The target was a DUF5615 domain-containing protein from Acidobacteriota, possibly a single domain of a longer chain. Its binding site comprised a short strand, neighboring helices and loops, and the N-terminus. All structures and binding effects described here were calculated, and none was measured.

Target sequence: MIVLDEQLNDAQIARDIARWYKGAVINILQLRPHTRIFDDAIPTLLRTIKQPIFVTINYTDFWKVAPASNNYCIICFKLSANEMYLISELLRRVFSLEEFRTKRSRMGAVVSVRGKSLQTYRAS

Starting design, a 69-residue helical minibinder: MTDEEFLRLLEWVSEYADEGPSFAETQFRLILDGFLPEIAEAGARLALEHRDEFSEPEVRIAREFLARQ

In silico complex, binder last:
């Protein structure tokens, strides 16, 4: 399951991902529609989902801040708001990499995507 | 996540009927299969209690999911 951060709430982003991704694609707002979800609560919420991939452009609040856990994957894209349309293509490229080809291989990683640069830290 | 929060997620997915009824049904199934079994079971039971909010195929999917548990 792909879980999109709240700023990625354009339905076109989810539809573009769903064209190639065979799991569910949801926005995190659908999990708690009337409660503000603070960034430090997101790791706990993801533990209710099997092998979730959390996708965000809120780079500074997640990269080197979020704990890595084998219960989830977090992917942080260094993009501006007007570049959100690139998410589906960029995400597909990440999933094509050998390190991230399967749901299992994604678990435990927090991934940074900046242009052509990719960095990762993992749960031990 | 509470049972009621999961029910609202399932209701939100049902609103995708404009993308085509098979798309909404597919997303409904994928949501149930994507959560931990105890979370999804509670949500599926609650969906059957509120079955007038869902399509007959979605009710069938929830019932079949519970039968598999």
């Amino acid at each position: 399951m792909i879980v999109l951060d709240e700023q990625l709430n354009d339905a076109q982003i989810a539809r573009d991902i769903a064209r190639w991704y065979k799991g569910a694609v949801i926005n995190i707002l659908q999990l708690r529609p009337h409660t503000r979800i603070f960034d430090d609560a997101i790791p706990t919420l993801l533990r209710t989902i099997k092998q979730p991939i959390f996708v965000t452009i809120n780079y500074t609040d997640f990269w080197k801040v979020a704990p890595a856990s084998n219960n989830y994957c977090i992917i942080c894209f260094k993009l501006s708001a007007n570049e959100m349309y690139l998410i589906s293509e960029l995400l597909r490229r990440v999933f094509s990499l050998e390190e991230f080809r399967t749901k299992r291989s994604r678990m435990g990683a927090v991934v940074s995507v900046r242009g052509k640069s990719l960095q990762t830290y993992r749960a031990s | 996540m509470t049972d009621e929060e999961f029910l609202r997620l399932l209701e939100w997915v049902s609103e995708y009927a404009d993308e085509g009824p098979s798309f909404a049904e597919t997303q409904f199934r994928l949501i149930l299969d994507g959560f931990l079994p105890e979370i999804a079971e509670a949500g599926a039971r609650l969906a059957l209690e509120h079955r007038d909010e869902f399509s007959e195929p979605e009710v069938r999917i929830a019932r079949e999911f519970l039968a598999r548990q």

The binder's first helix initially lay against target Gln30 to Pro33, its second helix against target Gly23 to Ile26, and the following loop against target Met1, Leu31 and Thr48 to Lys50. At each step, a script changed residues in the incumbent, the best design so far.

Step 1 made Arg8→Asn and Leu9→Pro in the first helix, where the arginine grazed target Pro33 and the leucine packed against target Gln30. Predicted binding was weaker, and both changes were dropped. The variant could not be placed reliably on the target. Proline lacks the amide hydrogen a helix needs and may have distorted this one, although Asn8 could also have contributed.

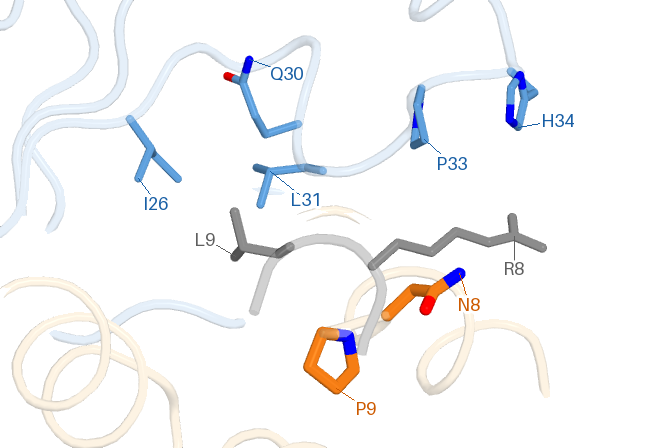
Leu9→Pro and Arg8→Asn overlaid on the incumbent's pose near target Gln30, Leu31 and Pro33, with old side chains gray, new ones orange and target residues blue. Each close-up shows one of several predicted models, with close polar atoms joined by dashes; the text counts only contacts that most of the models share.

Step 2 combined Tyr16→Leu, at a first-helix position without steady target contact, with Ile31→Val in the second helix, where isoleucine rested on target Ile26. The variant was a better predicted binder and became the incumbent. Leu16 made no lasting contact either, while Val31 lightly touched target Met1, Ala24 and Ile26. The smaller side chain may have let the helix settle more comfortably, but neither change was tested alone.

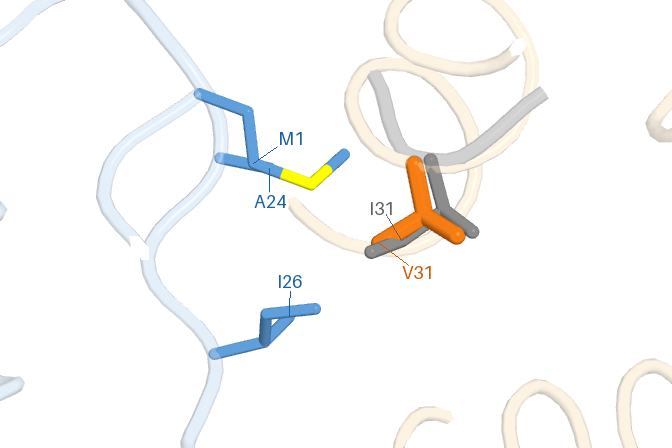
Ile31→Val beside target Met1, Ala24 and Ile26.

Step 3 introduced Trp12→Phe, Gly34→Ala, Phe35→Met and Glu49→Lys. Trp12 had packed on target Gln30, Gly34 had formed a backbone hydrogen bond with target Lys50, and the loop residue Phe35 had lain against target Met1, Leu31, Thr48 and Ile49; Glu49 had no steady contact. The set was computed to be unfavorable and was discarded. No dependable pose emerged. Flexible methionine may have filled the largely nonpolar patch less well than a rigid ring.

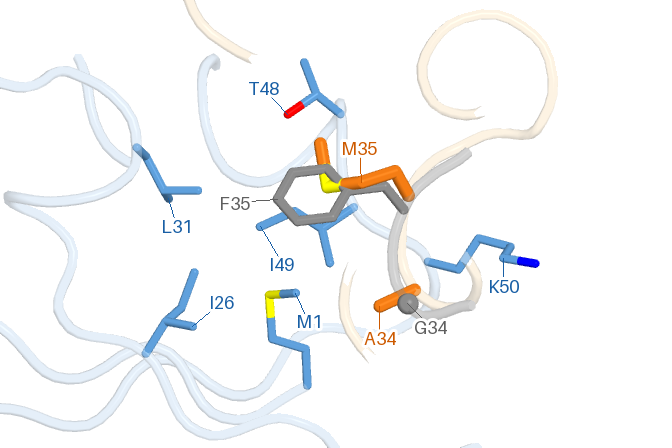
Phe35→Met and Gly34→Ala near target Met1, Leu31, Thr48, Ile49 and Lys50.

In step 4, Leu30→Arg replaced a second-helix residue covering target Gly23 and Ala24, and Phe35→Ile replaced the loop's ring. Predicted binding was much weaker, so the incumbent stood. The binding mode became uncertain. Glycine and alanine offer no countercharge for arginine, and isoleucine has less reach than phenylalanine, so either change could have been responsible.

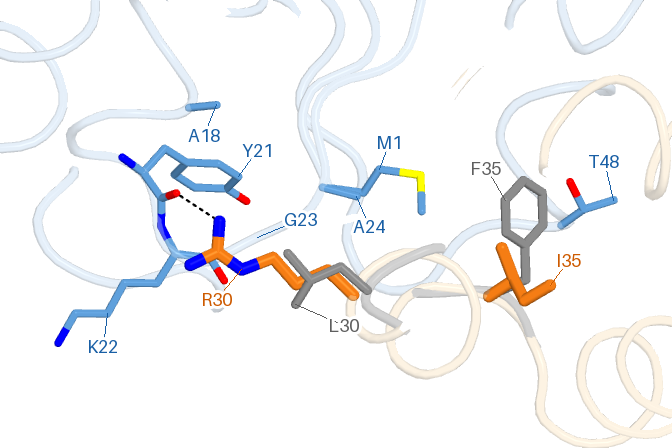
Leu30→Arg and Phe35→Ile near target Met1, Gly23, Ala24 and Thr48.

Step 5 tested Trp12→Asn alone, removing the indole that lay on target Gln30. Predicted binding was essentially unchanged, and the change was not kept. Asn12 still packed on target Gln30 and hydrogen-bonded to its backbone, while binder Leu9 gained contact with target Leu31. A smaller polar residue could apparently stand in for the large ring.

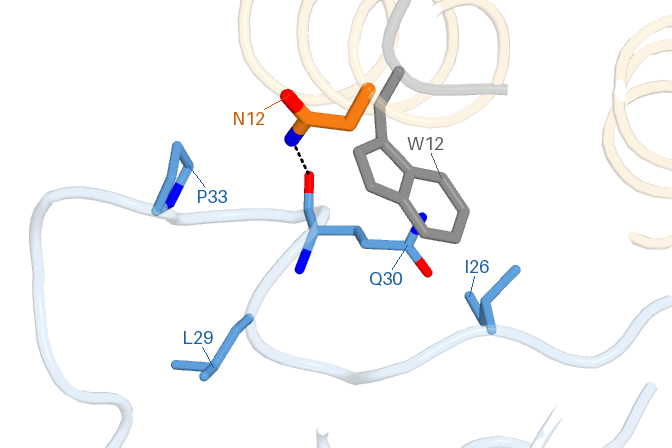
Trp12→Asn beside target Ile26, Leu29, Gln30 and Pro33.

Step 6 made Leu9→Ser and Trp12→Thr, both facing target Gln30, together with Val31→Ser near target Ile26 and Pro37→Ile, at a third-helix position packed against target Lys50. The result was a far poorer predicted binder and was set aside. Its placement was unresolved. The two serines removed nonpolar surface from separate helices, a plausible cost that could not be distinguished from the other changes.

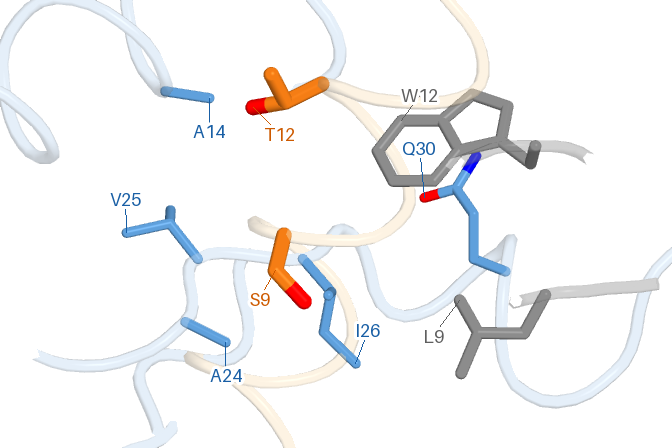
Leu9→Ser and Trp12→Thr overlaid on the incumbent's pose near target Ile26 and Gln30.

Step 7 brought together Arg8→Ala, Leu30→Glu, Phe35→Tyr and Pro37→Gly. Arg8 then had no steady contact, Leu30 covered target Gly23 and Ala24, Phe35 occupied the patch around target Ile49, and Pro37 met target Lys50. The combination was computed to be strongly unfavorable and was rejected. No convincing complex was obtained. As in step 4, a charge had replaced Leu30, which may suit that small uncharged surface poorly whatever its sign.

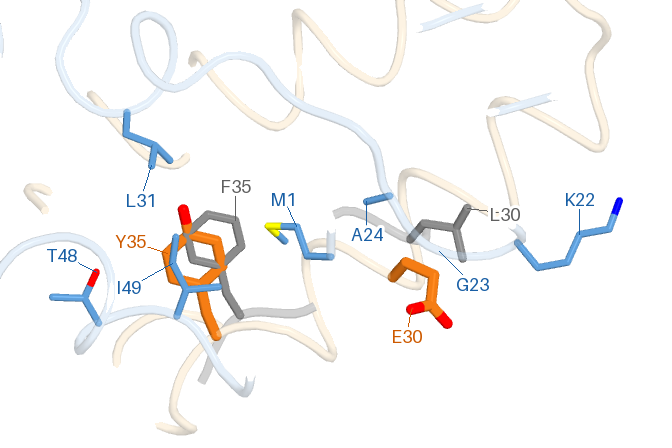
Phe35→Tyr and Leu30→Glu near target Met1, Gly23, Ala24, Thr48 and Ile49.

Step 8 paired Trp12→Phe, against target Gln30, with Phe35→Tyr, against target Met1, Leu31, Thr48 and Ile49. Although both positions stayed aromatic, predicted binding was weaker and the incumbent remained. The pose was again uncertain. Because position 12 had tolerated asparagine, suspicion fell on the tyrosine hydroxyl, which is costly to bury without a partner, but Phe12 was not ruled out.

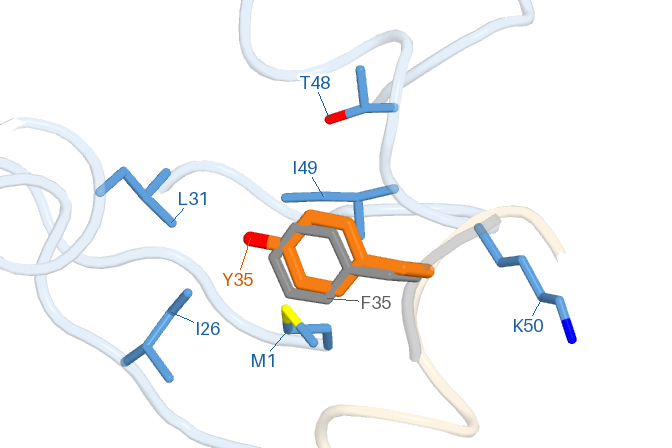
Phe35→Tyr among target Met1, Leu31, Thr48 and Ile49.

Step 9 made only Val31→Phe, where valine brushed target Met1, Ala24 and Ile26. This yielded a much poorer predicted binder, which was not retained. The model found no reliable placement. Since isoleucine and valine had both been accommodated, the ring was probably too bulky for the space.

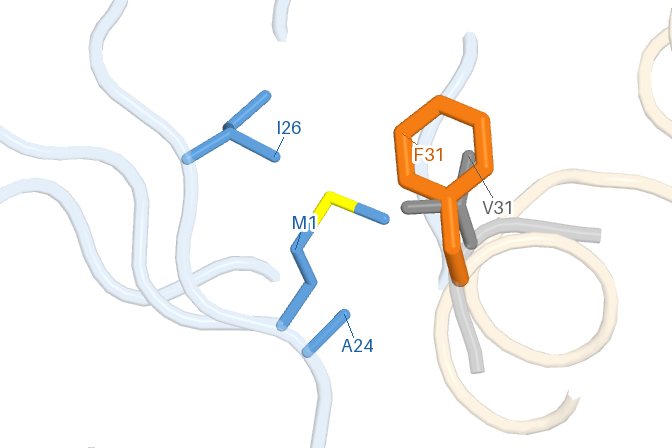
Val31→Phe beside target Met1, Ala24 and Ile26.

Step 10 combined Trp12→Ser, facing target Gln30, with Gly34→Glu at the end of the second helix, where glycine's backbone bonded to that of target Lys50. Predicted binding was stronger, and both changes were carried forward. Ser12 hydrogen-bonded to target Gln30. Glu34 preserved the backbone bond, packed on target Met1 and Gly23, and added hydrogen bonds to the backbone of target Met1 and Ala24. A carboxylate is well suited to exposed backbone NH groups, which may explain the gain, although Ser12 could have shared in it.

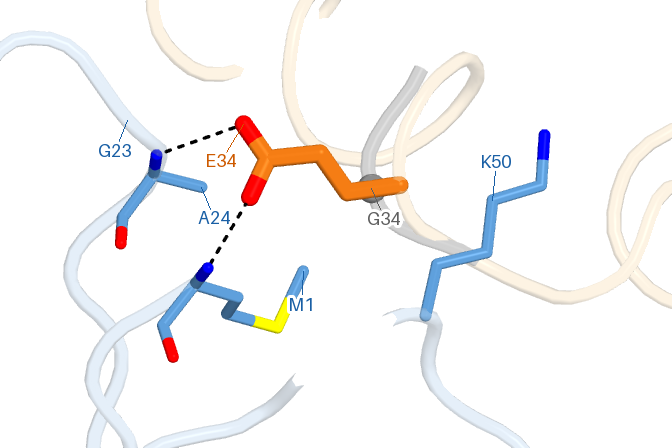
Gly34→Glu with target Met1, Gly23, Ala24 and Lys50.

Step 11 made Phe23→Gln, at a second-helix residue resting on target Ala18, and Glu34→Gln, at the residue bonded to target Met1 and Ala24. The pair was computed to be highly unfavorable and was abandoned. No well-defined pose remained. Glutamine has glutamate's length but no charge and accepts hydrogen bonds less strongly; the loss of nonpolar cover over target Ala18 was an equally possible cause.

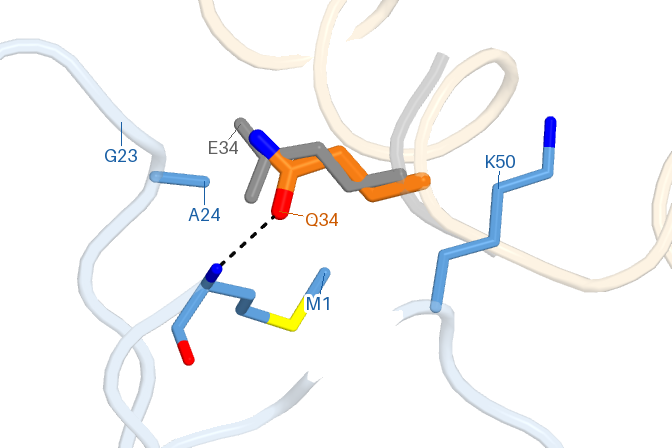
Glu34→Gln near target Met1, Gly23, Ala24 and Lys50.

Step 12 changed the loop between the first two helices with Gly20→Asp, at a position lacking steady target contact. A better predicted binder resulted and took over as the incumbent. Asp20 only grazed target Arg15. A negative charge near that arginine, or a less flexible loop, may have helped, but no salt bridge was seen.

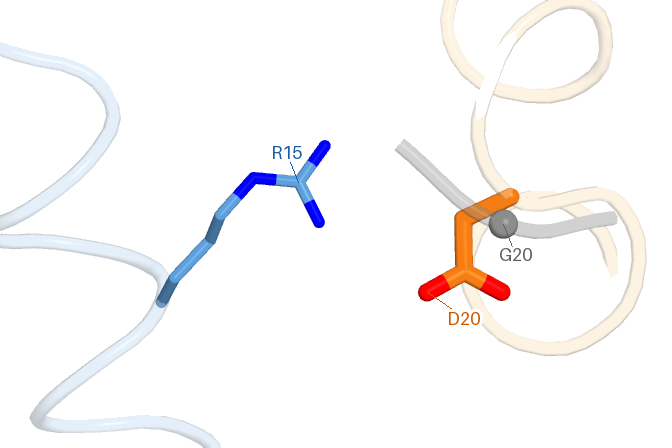
Gly20→Asp near target Arg15.

Step 13 introduced Leu9→Lys and Leu36→Arg. Leu9 by then packed on target Ile26, Gln30 and Leu31, while the loop residue Leu36 lay on target Thr48 and shared a backbone hydrogen bond with it. Predicted binding became far weaker, and both leucines were kept. The variant had no trustworthy pose. Positive charges probably fitted poorly at these packing positions, particularly near target Arg32, Arg47 and Lys50.

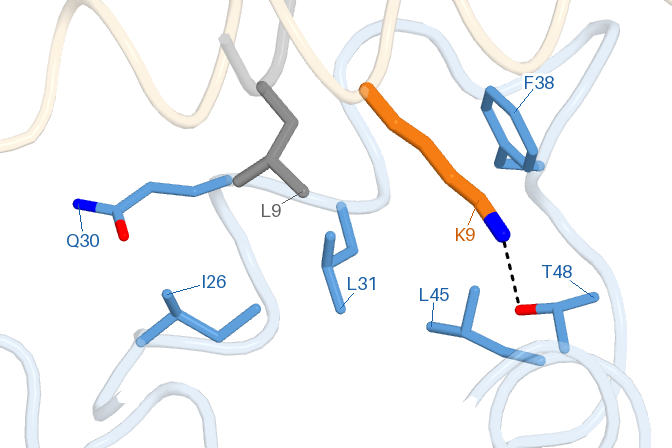
Leu9→Lys near target Ile26, Gln30 and Leu31.

In step 14, Gln27→Lys altered a second-helix residue hydrogen-bonded to the backbone of target Val25, and Phe35→Gln altered the ring packed on target Met1, Thr48 and Ile49. The changes were computed to be very unfavorable and went no further. The complex could not be modelled with confidence. Lysine cannot both donate and accept hydrogen bonds as an amide can, and glutamine at 35 would have covered the nonpolar patch poorly.

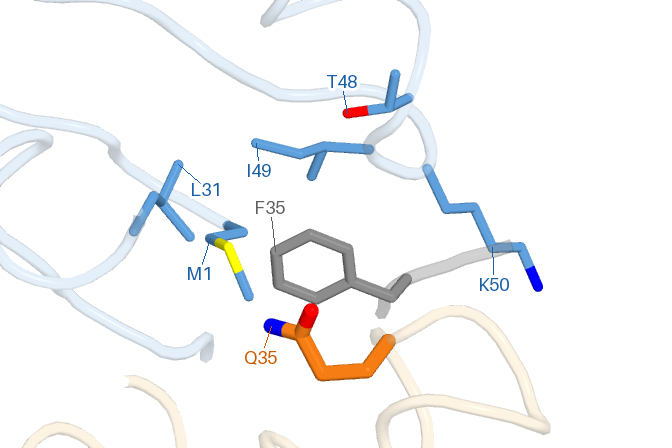
Phe35→Gln near target Met1, Thr48 and Ile49.

Step 15 made Glu11→Arg, Glu19→Val, Ile39→Val and Asp52→Glu. Glu19, ending the first helix, had formed a salt bridge with target Arg15, and Ile39 in the third helix had packed on target Thr48; the other two had no steady contact. The variant showed stronger predicted binding and replaced the incumbent. Both valines touched their partners only lightly, and Arg11 and Glu52 made no lasting contact. Elsewhere, binder Arg8 packed on target Pro33 and hydrogen-bonded to the backbone of target Leu31, and binder Leu9 gained a backbone bond with target Gln30. The first helix may have become better seated, but the changed residues' own contacts did not explain the gain.

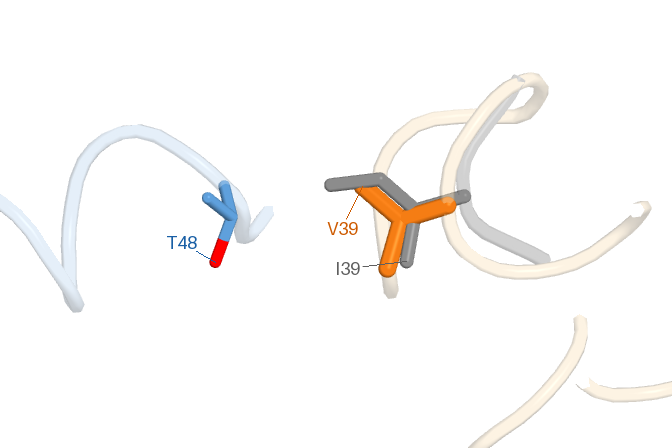
Ile39→Val beside target Thr48.

Step 16 combined Arg8→Lys, Leu30→Arg, Glu34→Leu and Pro37→Lys. Arg8 had engaged target Leu31 and Pro33, Leu30 had covered target Gly23 and Ala24, Glu34 had bonded to target Met1, Ala24 and Lys50, and Pro37 had packed on target Lys50. This much poorer predicted binder was discarded. Its position on the target was unclear. Leucine cannot reproduce glutamate's side-chain hydrogen bonds, and added positive charge near target Lys50 may have compounded the loss.

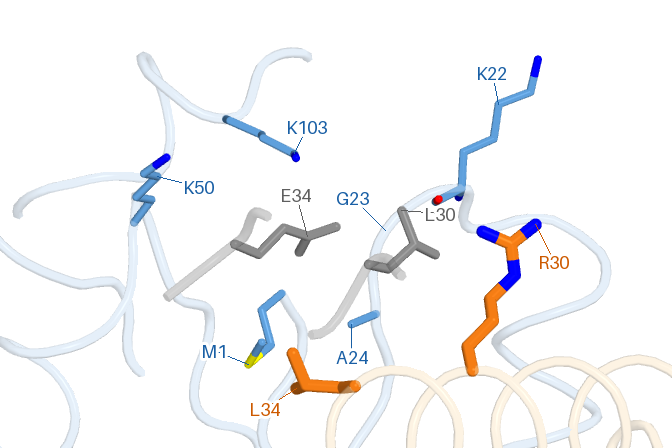
Glu34→Leu and Leu30→Arg overlaid on the incumbent's pose near target Met1, Gly23, Ala24 and Lys50.

Step 17 made Asp18→Glu at a first-helix position with no steady target contact. The change was computed to be about neutral, and the incumbent was retained. Glu18 likewise stayed clear of the target, consistent with the small effect, although the backbone bond between binder Leu9 and target Gln30 disappeared.

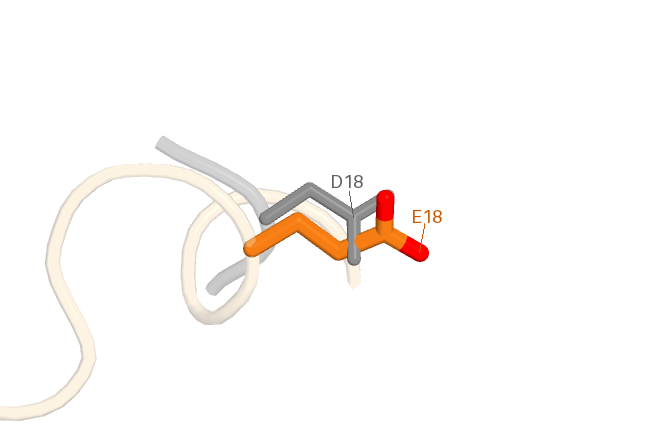
Asp18→Glu, with no target residue close enough to be drawn.

The best design was that of step 15, a far better predicted binder than the start, with a confidently modelled interface. It carried Glu11→Arg, Trp12→Ser, Tyr16→Leu, Glu19→Val, Gly20→Asp, Ile31→Val, Gly34→Glu, Ile39→Val and Asp52→Glu.

Final design: MTDEEFLRLLRSVSELADVDPSFAETQFRLVLDEFLPEVAEAGARLALEHREEFSEPEVRIAREFLARQ

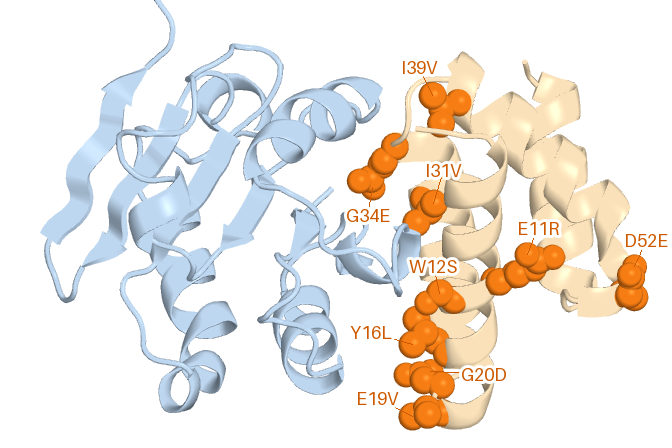
The final complex, with the target pale blue, the binder pale orange and side chains that differ from the start shown as orange spheres.

Overall, the predictions favored nonpolar packing combined with hydrogen bonds to the target's backbone. The packing came from binder Leu9 on target Ile26, Gln30 and Leu31, Phe23 on target Ala18, Leu30 on target Gly23 and Ala24, Phe35 on target Met1, Thr48 and Ile49, Leu36 on target Thr48, and Pro37 on target Lys50. The favored polar side chains were glutamate at 34 for the backbone of target Met1 and Ala24, glutamine at 27 for that of target Val25, and arginine at 8 for that of target Leu31. The binder's main chain at 33, 34 and 36 also bonded to target Lys50 and Thr48. Position 31 suited a compact aliphatic residue, position 12 accepted a small polar one facing target Gln30, and aspartate was preferred to glycine at 20.

The predictions argued against a bulky ring at 31, proline or polar residues at 9, charges at 30 or 36, and any tested replacement of Phe35 or Glu34. Of these, only the ring at 31 was tested alone, so the others rested on combined changes and were less certain.